What Makes a Better Binder for a Viral Terminase Small Subunit?

The target is the terminase small subunit from Caudoviricetes, the tailed phages.

Target sequence: MSMTRRQKREAQQQRADMQAVLGTPEGRRVIAWVLDRCGLLAPNLRADPIHEGRRAVGLDIVSAMEAIDPLILPRILAEEITRKQRDASEQPEELSDED

Starting binder, the first working design: NVIERIRKKLEKLIKRAKKIKEKAKKAGKYTTKVKEKLLEIQIEAAKLIEKLREEAGGENEEVDEEAEEYEAAMSTADVEKAIRQ

Structure prediction before any mutation:
């Protein structure tokens, strides 16, 4: 069945919102955080249903991003890797407030 | 040579990704498990690409162009488009 007029407007709004998110460094960082929470950025993929469900949501997000910009995922990954490498190399001593 | 070892690993990842993508295109199925395998390859490749840039001394246009080629070769967008059509 074809989409209703309301459904078309909602899809257009969703696409525009995703474009806005992907267009900023802050938005891309939030996306990377969400994908990490979905378990997609971890080196080990677990097979149990809870983890599979989380990954499925993350993969839906990836598909939505690639529909807007087919090369956005490499950009997000490169930014995330570079940031994590920088943080690891700086290892400033952080004061513990909870000893 | 560290750079050459990284390039060899990237070439192996590209070959794996291409085989997986071709299998999915011929089968007409882009399952969740196929998506997960390709994403795992893309993440490992992204790590190797950043190591390659680091070994080349940071800003290097030739390495950046090489990286773009690896990234395009592993992109999954063409699989979704091919299977839908």
């Amino acid at each position: 069945m074809s989409m209703t007029r309301r459904q078309k407007r909602e899809a257009q709004q969703q696409r525009a919102d995703m474009q806005a998110v992907l267009g900023t460094p802050e938005g891309r960082r939030v996306i990377a955080w969400v994908l990490d929470r979905c378990g997609l950025l971890a080196p080990n993929l677990r097979a149990d249903p809870i983890h599979e469900g989380r990954r499925a949501v993350g993969l839906d997000i990836v598909s939505a991003m690639e529909a807007i910009d087919p090369l956005i995922l490499p950009r997000i990954l490169a930014e995330e890797i570079t940031r994590k490498q920088r943080d690891a190399s700086e290892q400033p001593e952080e004061l513990s407030d909870e000893d | 040579n560290v750079i050459e070892r990284i390039r060899k690993k990237l070439e192996k990842l590209i070959k794996r990704a291409k085989k997986i993508k071709e299998k999915a295109k011929k089968a007409g199925k882009y399952t969740t498990k196929v998506k997960e395998k390709l994403l795992e390859i893309q993440i490992e490749a992204a790590k190797l690409i950043e190591k390659l840039r680091e070994e080349a001394g940071g800003e290097n246009e030739e390495v950046d162009e090489e990286a773009e080629e690896y990234e395009a070769a592993m992109s999954t967008a063409d699989v979704e488009k091919a299977i839908r059509q």

All structures here are computed models, and whether a change strengthens, weakens or preserves binding is also a computed judgment, not a measurement.

What happens if a polar corner of the binder is given one large aromatic and one positive charge? The first candidate carries Ser75→Phe + Thr76→Arg. Binder Ser75, in the loop before helix 4, hydrogen-bonds to the backbone of target Pro70. Thr76, where helix 4 begins, hydrogen-bonds to target Glu66.
Prediction: the candidate scores level with the working design, which stays as it is. Phe75 now covers target Leu73, Pro74 and Leu77, but Arg76 only grazes Leu71. Both original hydrogen bonds go, as does the one from binder Glu80 to target Ser63. Perhaps the new greasy contact merely pays for the polar ones lost.

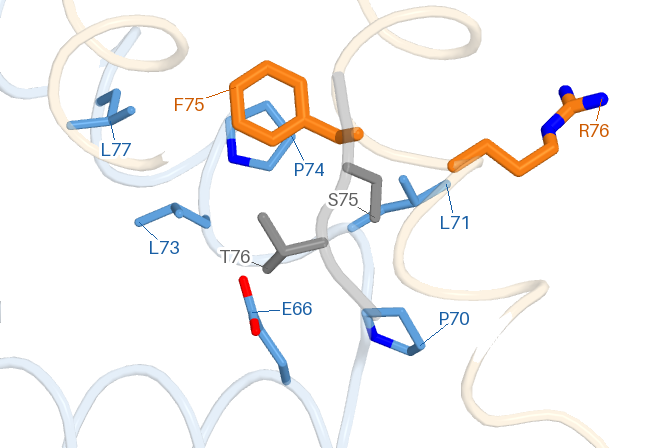
Binder mutations Ser75→Phe and Thr76→Arg beside target Glu66, Pro70, Leu71, Leu73, Pro74 and Leu77, with old side chains gray, new ones orange and target residues blue. Each close-up shows one of several predicted models, with close polar atoms joined by dashes; the text counts only contacts that most of the models share.

Does a longer polar side chain suit the start of helix 2? Thr32→Gln tests this. Binder Thr32 just brushes target Leu59.
Prediction: the candidate is a better predicted binder, and Gln32 joins the working design. It hydrogen-bonds to the backbone of target Glu52 and rests against Ala56 and Leu59, while neighboring binder Glu36 gains contact with Leu45. The likely reason is reach: glutamine is longer than threonine and still polar at its end.

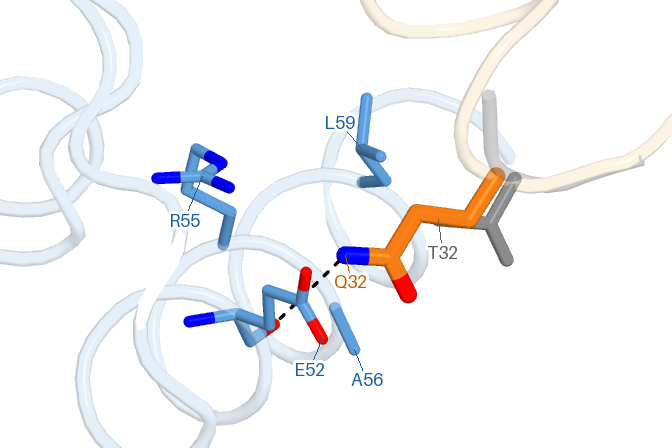
Binder mutation Thr32→Gln beside target Glu52, Arg55, Ala56 and Leu59.

What if helix 3 is changed at three places at once? The candidate has Ala67→Val + Glu68→Lys + Ala72→Leu. Binder Ala67 and Glu68 have no steady contact with the target, and Ala72 lightly touches target Leu71.
Prediction: this one is expected to be a stronger binder, so all three mutations are carried forward. Leu72 now sits firmly against Leu71, while Val67 and Lys68 still make no steady contact. A larger greasy side chain meeting a leucine is a plausible source of the gain, but the three mutations arrive together and their shares are unknown.

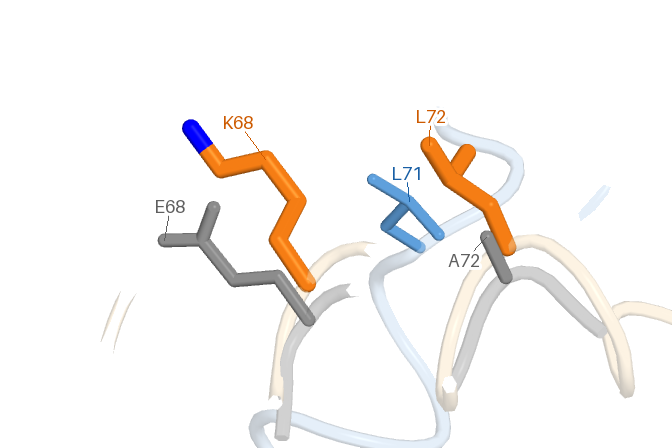
Binder mutations Ala72→Leu and Glu68→Lys beside target Leu71.

Should a helix 2 residue near the target's loop be negative or positive? Here the mutations are Glu40→Arg + Asp64→Glu. Neither binder Glu40 nor Asp64, which lies in helix 3, has a steady target contact.
Prediction: the candidate is predicted to bind more tightly, and both mutations enter the working design. Arg40 hydrogen-bonds to the backbone of target Leu40, Ala42 and Pro43 and lies along Leu45. Glu64 touches nothing steadily. Arginine's length and many polar hydrogens probably suit a loop with exposed backbone, though the pair is not tested separately.

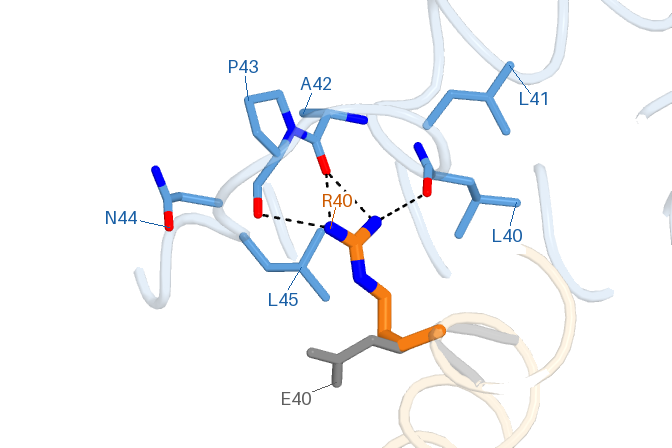
Binder mutation Glu40→Arg beside target Leu40, Leu41, Ala42, Pro43, Asn44 and Leu45.

Can two greasy contact points take positive charges? The candidate is Ala46→Arg + Leu72→Lys. Binder Ala46, in helix 2, sits against target Leu77, and Leu72, in helix 3, against target Leu71.
Prediction: a large loss, and neither mutation is kept. The model no longer places the binder reliably, so no new contacts can be read from it. Bulk and charge opposite leucines are a likely problem, but the result cannot be divided between the two positions.

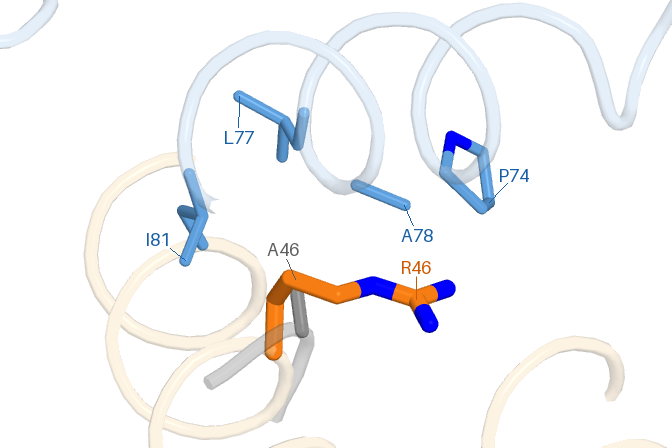
Binder mutation Ala46→Arg beside target Pro74, Leu77, Ala78 and Ile81.

Is an aromatic ring better than leucine in the middle of helix 2? Leu39→Phe asks exactly that. Binder Leu39 rests on target Leu40.
Prediction: no meaningful difference, so Leu39 remains. Phe39 touches Leu40, Leu41, Val62 and Leu73, and binder Gln42 gains a hydrogen bond to target Glu66. These added contacts do not explain why the score stands still; what they do suggest is that either greasy side chain is acceptable here.

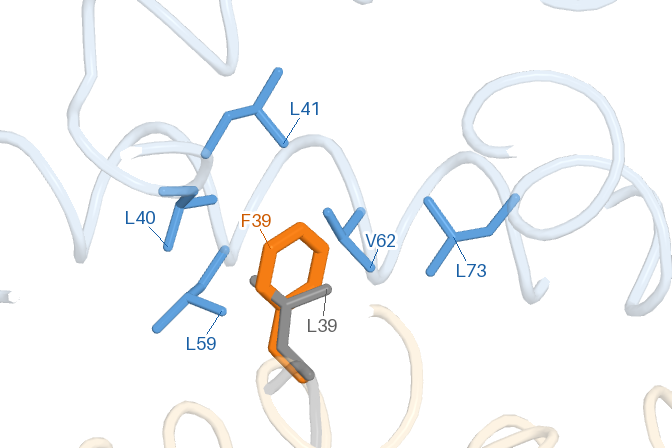
Binder mutation Leu39→Phe beside target Leu40, Leu41, Leu59, Val62 and Leu73.

Could a broad aromatic replace a charge near the target's arginine? The mutations are Glu36→Trp + Arg53→Met, both in helix 2. Binder Glu36 forms a salt bridge with target Arg55 and touches Leu45, while Arg53 grazes Ala78.
Prediction: the candidate scores far below the working design, and both mutations are dropped. Trp36 still touches Arg55 and Leu45 and adds Leu40, but the salt bridge is gone. Arg40 also loses its Leu45 contact and its hydrogen bond to the Pro43 backbone. Losing the charge pair is a likely cause, though Met53 may contribute.

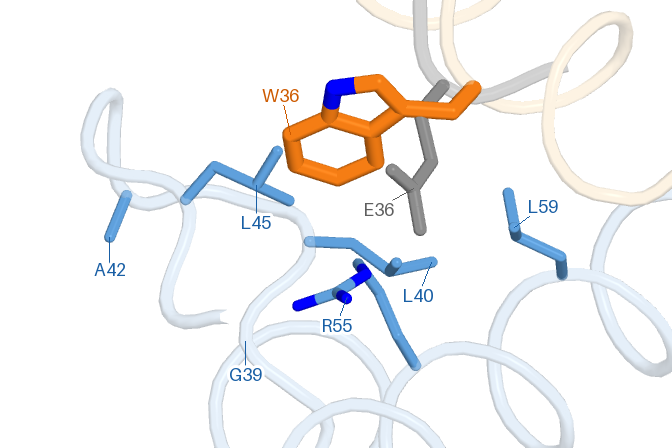
Binder mutation Glu36→Trp beside target Gly39, Leu40, Ala42, Leu45, Arg55 and Leu59.

How much do small trims to polar side chains matter? This candidate combines Gln32→Asn + Glu71→Gln + Glu80→Asp. Binder Gln32 holds the Glu52 backbone, Ala56 and Leu59; Glu71, in helix 3, lies on target Pro74; Glu80, in helix 4, hydrogen-bonds to target Ser63.
Prediction: binding is expected to be about the same, and the working design keeps its residues. Asn32 retains only Leu59, Gln71 keeps Pro74, and Asp80 has no steady contact. The shorter side chains reach less, yet the contacts do not show why this costs nothing overall.

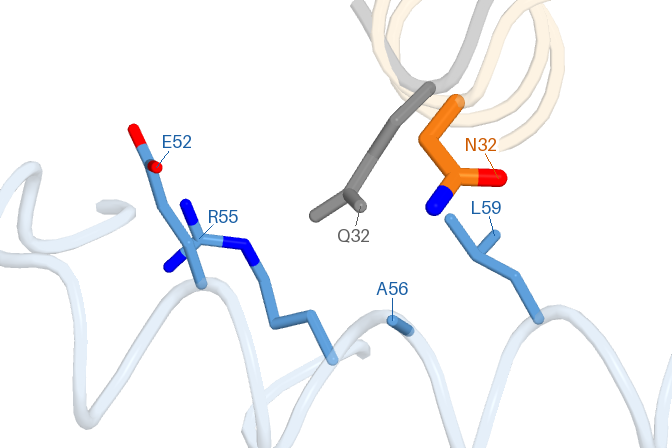
Binder mutation Gln32→Asn beside target Glu52, Arg55, Ala56 and Leu59.

Does the sign of the charge matter farther along helix 2? Lys47→Glu reverses it. Binder Lys47 only skims target Ile81.
Prediction: the two designs are level, and Lys47 stays. Glu47 rests more fully on Ile81, and Arg40 gains contact with Pro43. Since isoleucine carries no charge, it may have little preference between the two.

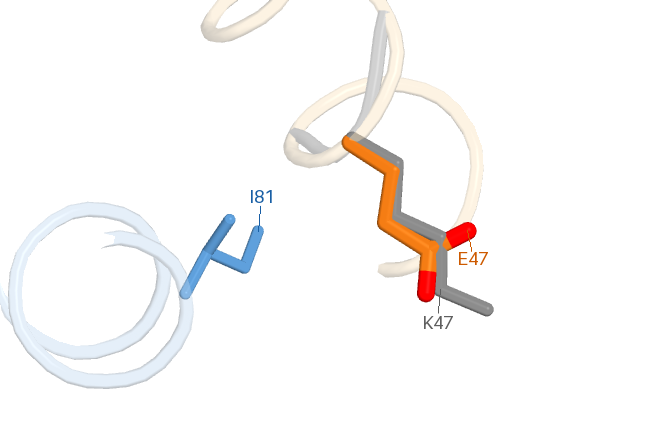
Binder mutation Lys47→Glu beside target Ile81.

What of a residue that faces no part of the target? Glu59→Gly changes the loop between helices 2 and 3, where binder Glu59 has no steady target contact.
Prediction: no real change, and Glu59 is retained. Gly59 makes no contact either, which fits a position whose side chain plays little direct part in binding.

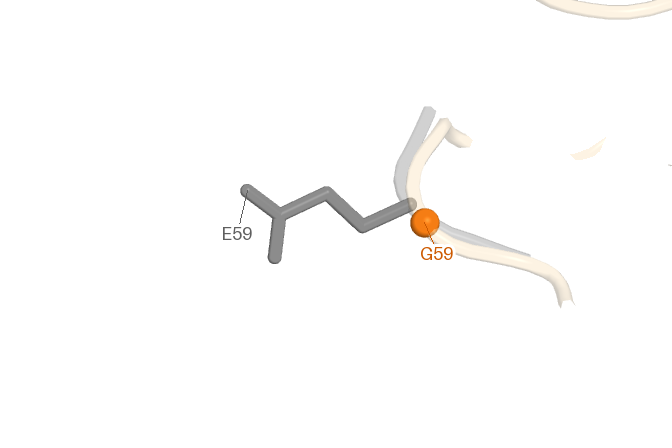
Binder mutation Glu59→Gly, with no target residue close enough to be drawn.

Is polarity enough at position 36, or is the charge needed? Glu36→Asn removes the charge and changes nothing else. Binder Glu36 pairs with target Arg55 and touches Leu45.
Prediction: a large loss, so Glu36 stays. Asn36 keeps Leu45 but loses both its contact and its salt bridge with Arg55. Asparagine is shorter and neutral, so it probably cannot replace glutamate opposite an arginine.

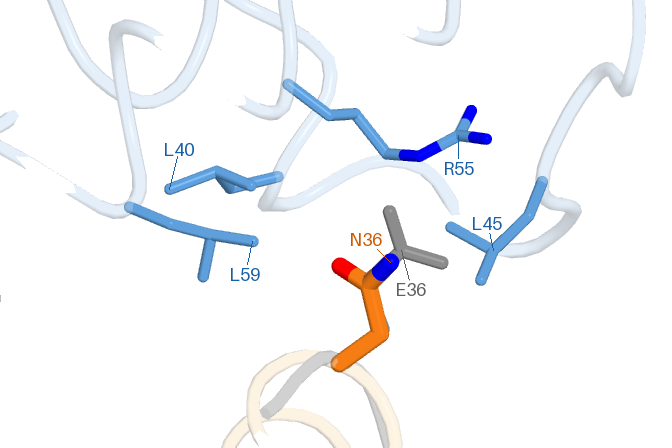
Binder mutation Glu36→Asn beside target Leu40, Leu45, Arg55 and Leu59.

Might a tyrosine, both aromatic and polar, do the job instead? The candidate is Glu36→Tyr + Glu71→Ile. Binder Glu36 has the same salt bridge and Leu45 contact as before, and Glu71 lies against Pro74.
Prediction: it is expected to be a much weaker binder, and neither mutation is kept. Tyr36 touches Leu40 and Arg55 and hydrogen-bonds to the Asn44 backbone, while Ile71 covers Leu71 and Pro74. Even so, the salt bridge is missing, and Gln32 loses its bond to the Glu52 backbone. The missing charge is again a reasonable suspect, though not isolated here.

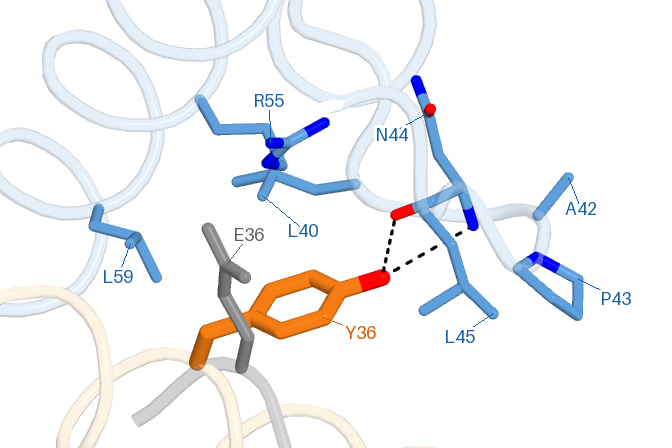
Binder mutation Glu36→Tyr beside target Leu40, Ala42, Pro43, Asn44, Leu45, Arg55 and Leu59.

What if the charges at 36 and 40 both give way to small greasy residues? The mutations are Glu36→Ala + Arg40→Val + Leu72→Tyr. Binder Glu36 pairs with Arg55, Arg40 grips the backbone of Leu40, Ala42 and Pro43, and Leu72 covers Leu71.
Prediction: the candidate is predicted to bind far more weakly, and the working design is unchanged. Ala36 reaches only Leu59, Val40 has no steady contact, and Tyr72 hardly meets Leu71. Short, uncharged side chains cannot make the lost polar bonds, but three mutations share the blame.

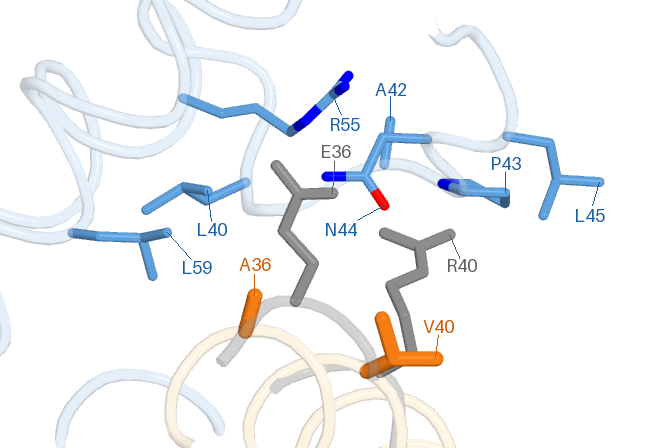
Binder mutations Arg40→Val and Glu36→Ala beside target Leu40, Ala42, Pro43, Asn44, Leu45, Arg55 and Leu59.

How short can the side chain be near the end of helix 2? Glu50→Ser cuts it back. Binder Glu50 lies along target Ala78 and Ile81.
Prediction: the candidate is a poorer predicted binder, and Glu50 stays. Ser50 gains a hydrogen bond to Gln85 but leaves Ala78 and Ile81. The smaller side chain probably covers too little.

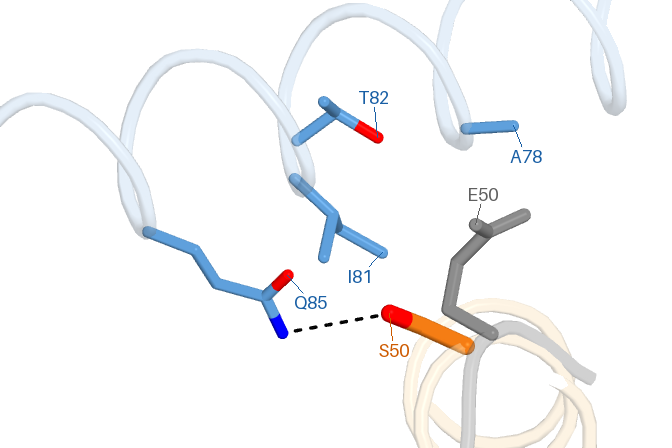
Binder mutation Glu50→Ser beside target Ala78, Ile81, Thr82 and Gln85.

And if the length is kept but the charge removed? Glu50→Gln does this, starting from the same contacts with Ala78 and Ile81.
Prediction: the score holds steady, and Glu50 remains. Gln50 keeps both contacts and adds a hydrogen bond to Thr82. Length therefore seems to matter more than charge at this position.

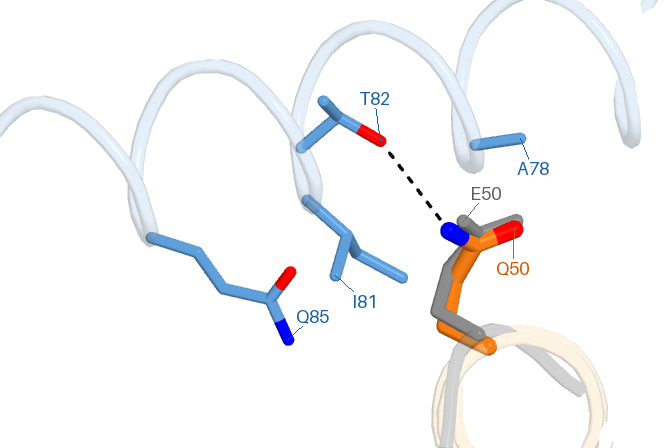
Binder mutation Glu50→Gln beside target Ala78, Ile81, Thr82 and Gln85.

Can a new salt bridge replace a greasy contact? The candidate has Leu39→Lys + Glu80→Asn. Binder Leu39 rests on Leu40, and Glu80 hydrogen-bonds to Ser63.
Prediction: a plain loss, with neither mutation carried forward. Lys39 pairs with target Glu66 and touches Val62 and Leu73, but leaves Leu40; Asn80 has no steady contact. Lysine may be a poor exchange for leucine here, though the change at 80 clouds the reading.

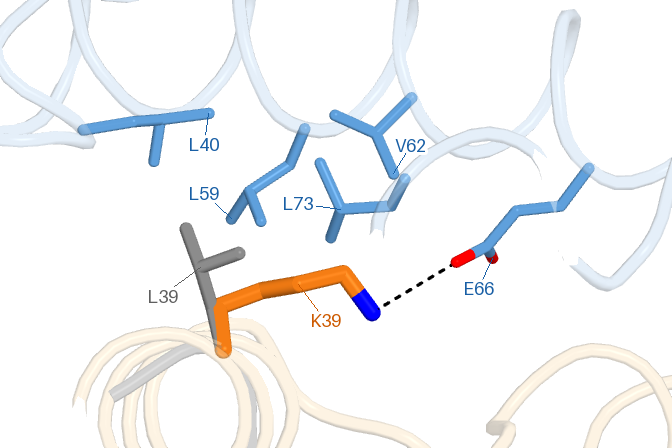
Binder mutation Leu39→Lys beside target Leu40, Leu59, Val62, Glu66 and Leu73.

Does the lysine brought into helix 3 need its positive charge? Lys68→Glu turns it negative. In the working design, binder Lys68 lies against target Leu71.
Prediction: binding is modelled as unchanged, and Lys68 stays. Glu68 keeps the same contact, as might be expected when the partner is an uncharged leucine.

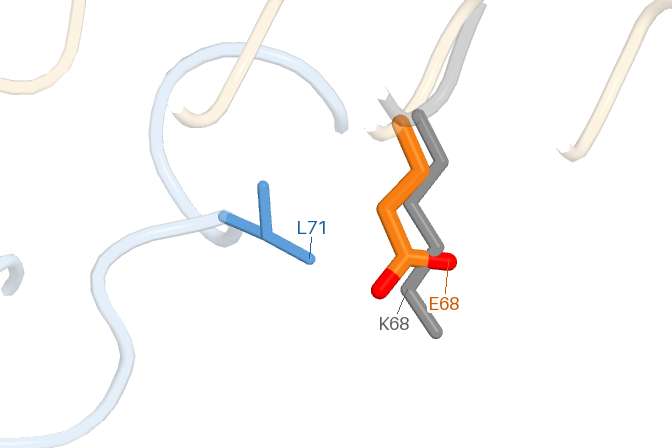
Binder mutation Lys68→Glu beside target Leu71.

The best design overall is therefore the working design as it stands, with Thr32→Gln, Glu40→Arg, Asp64→Glu, Ala67→Val, Glu68→Lys and Ala72→Leu. It is predicted to bind far more tightly than the starting design.

Final binder: NVIERIRKKLEKLIKRAKKIKEKAKKAGKYTQKVKEKLLRIQIEAAKLIEKLREEAGGENEEVEEEVKEYELAMSTADVEKAIRQ

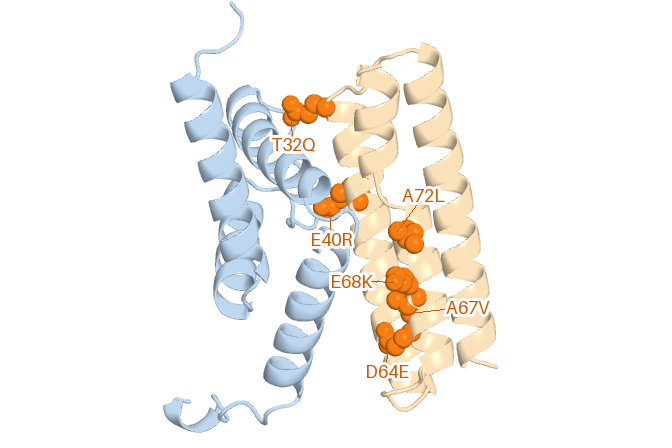
The whole final complex, with the target pale blue, the binder pale orange and the side chains that differ from the start shown as orange spheres.

What does this target want from a binder? The predictions favor a helix 2 that carries most of the interface. Position 36 needs a glutamate facing target Arg55: every replacement tried there comes with a large predicted loss, and asparagine does so alone. At position 32, glutamine is favored over threonine, while asparagine is tolerated in a mixed candidate. At 40, a long arginine suits the target's loop backbone, though it is never tested alone.

Greasy target surfaces call for matching side chains. Leucine or phenylalanine serves at 39, and lysine there is doubtful. Small alanine at 46 and leucine at 72 look sensible, but the evidence against their replacements comes only from combined mutations. Position 50 wants length, with or without charge. Positions 47, 59 and 68 are forgiving in the changes tried. Above all, the predictions advise against giving up the charge at 36, even for a side chain that makes other contacts.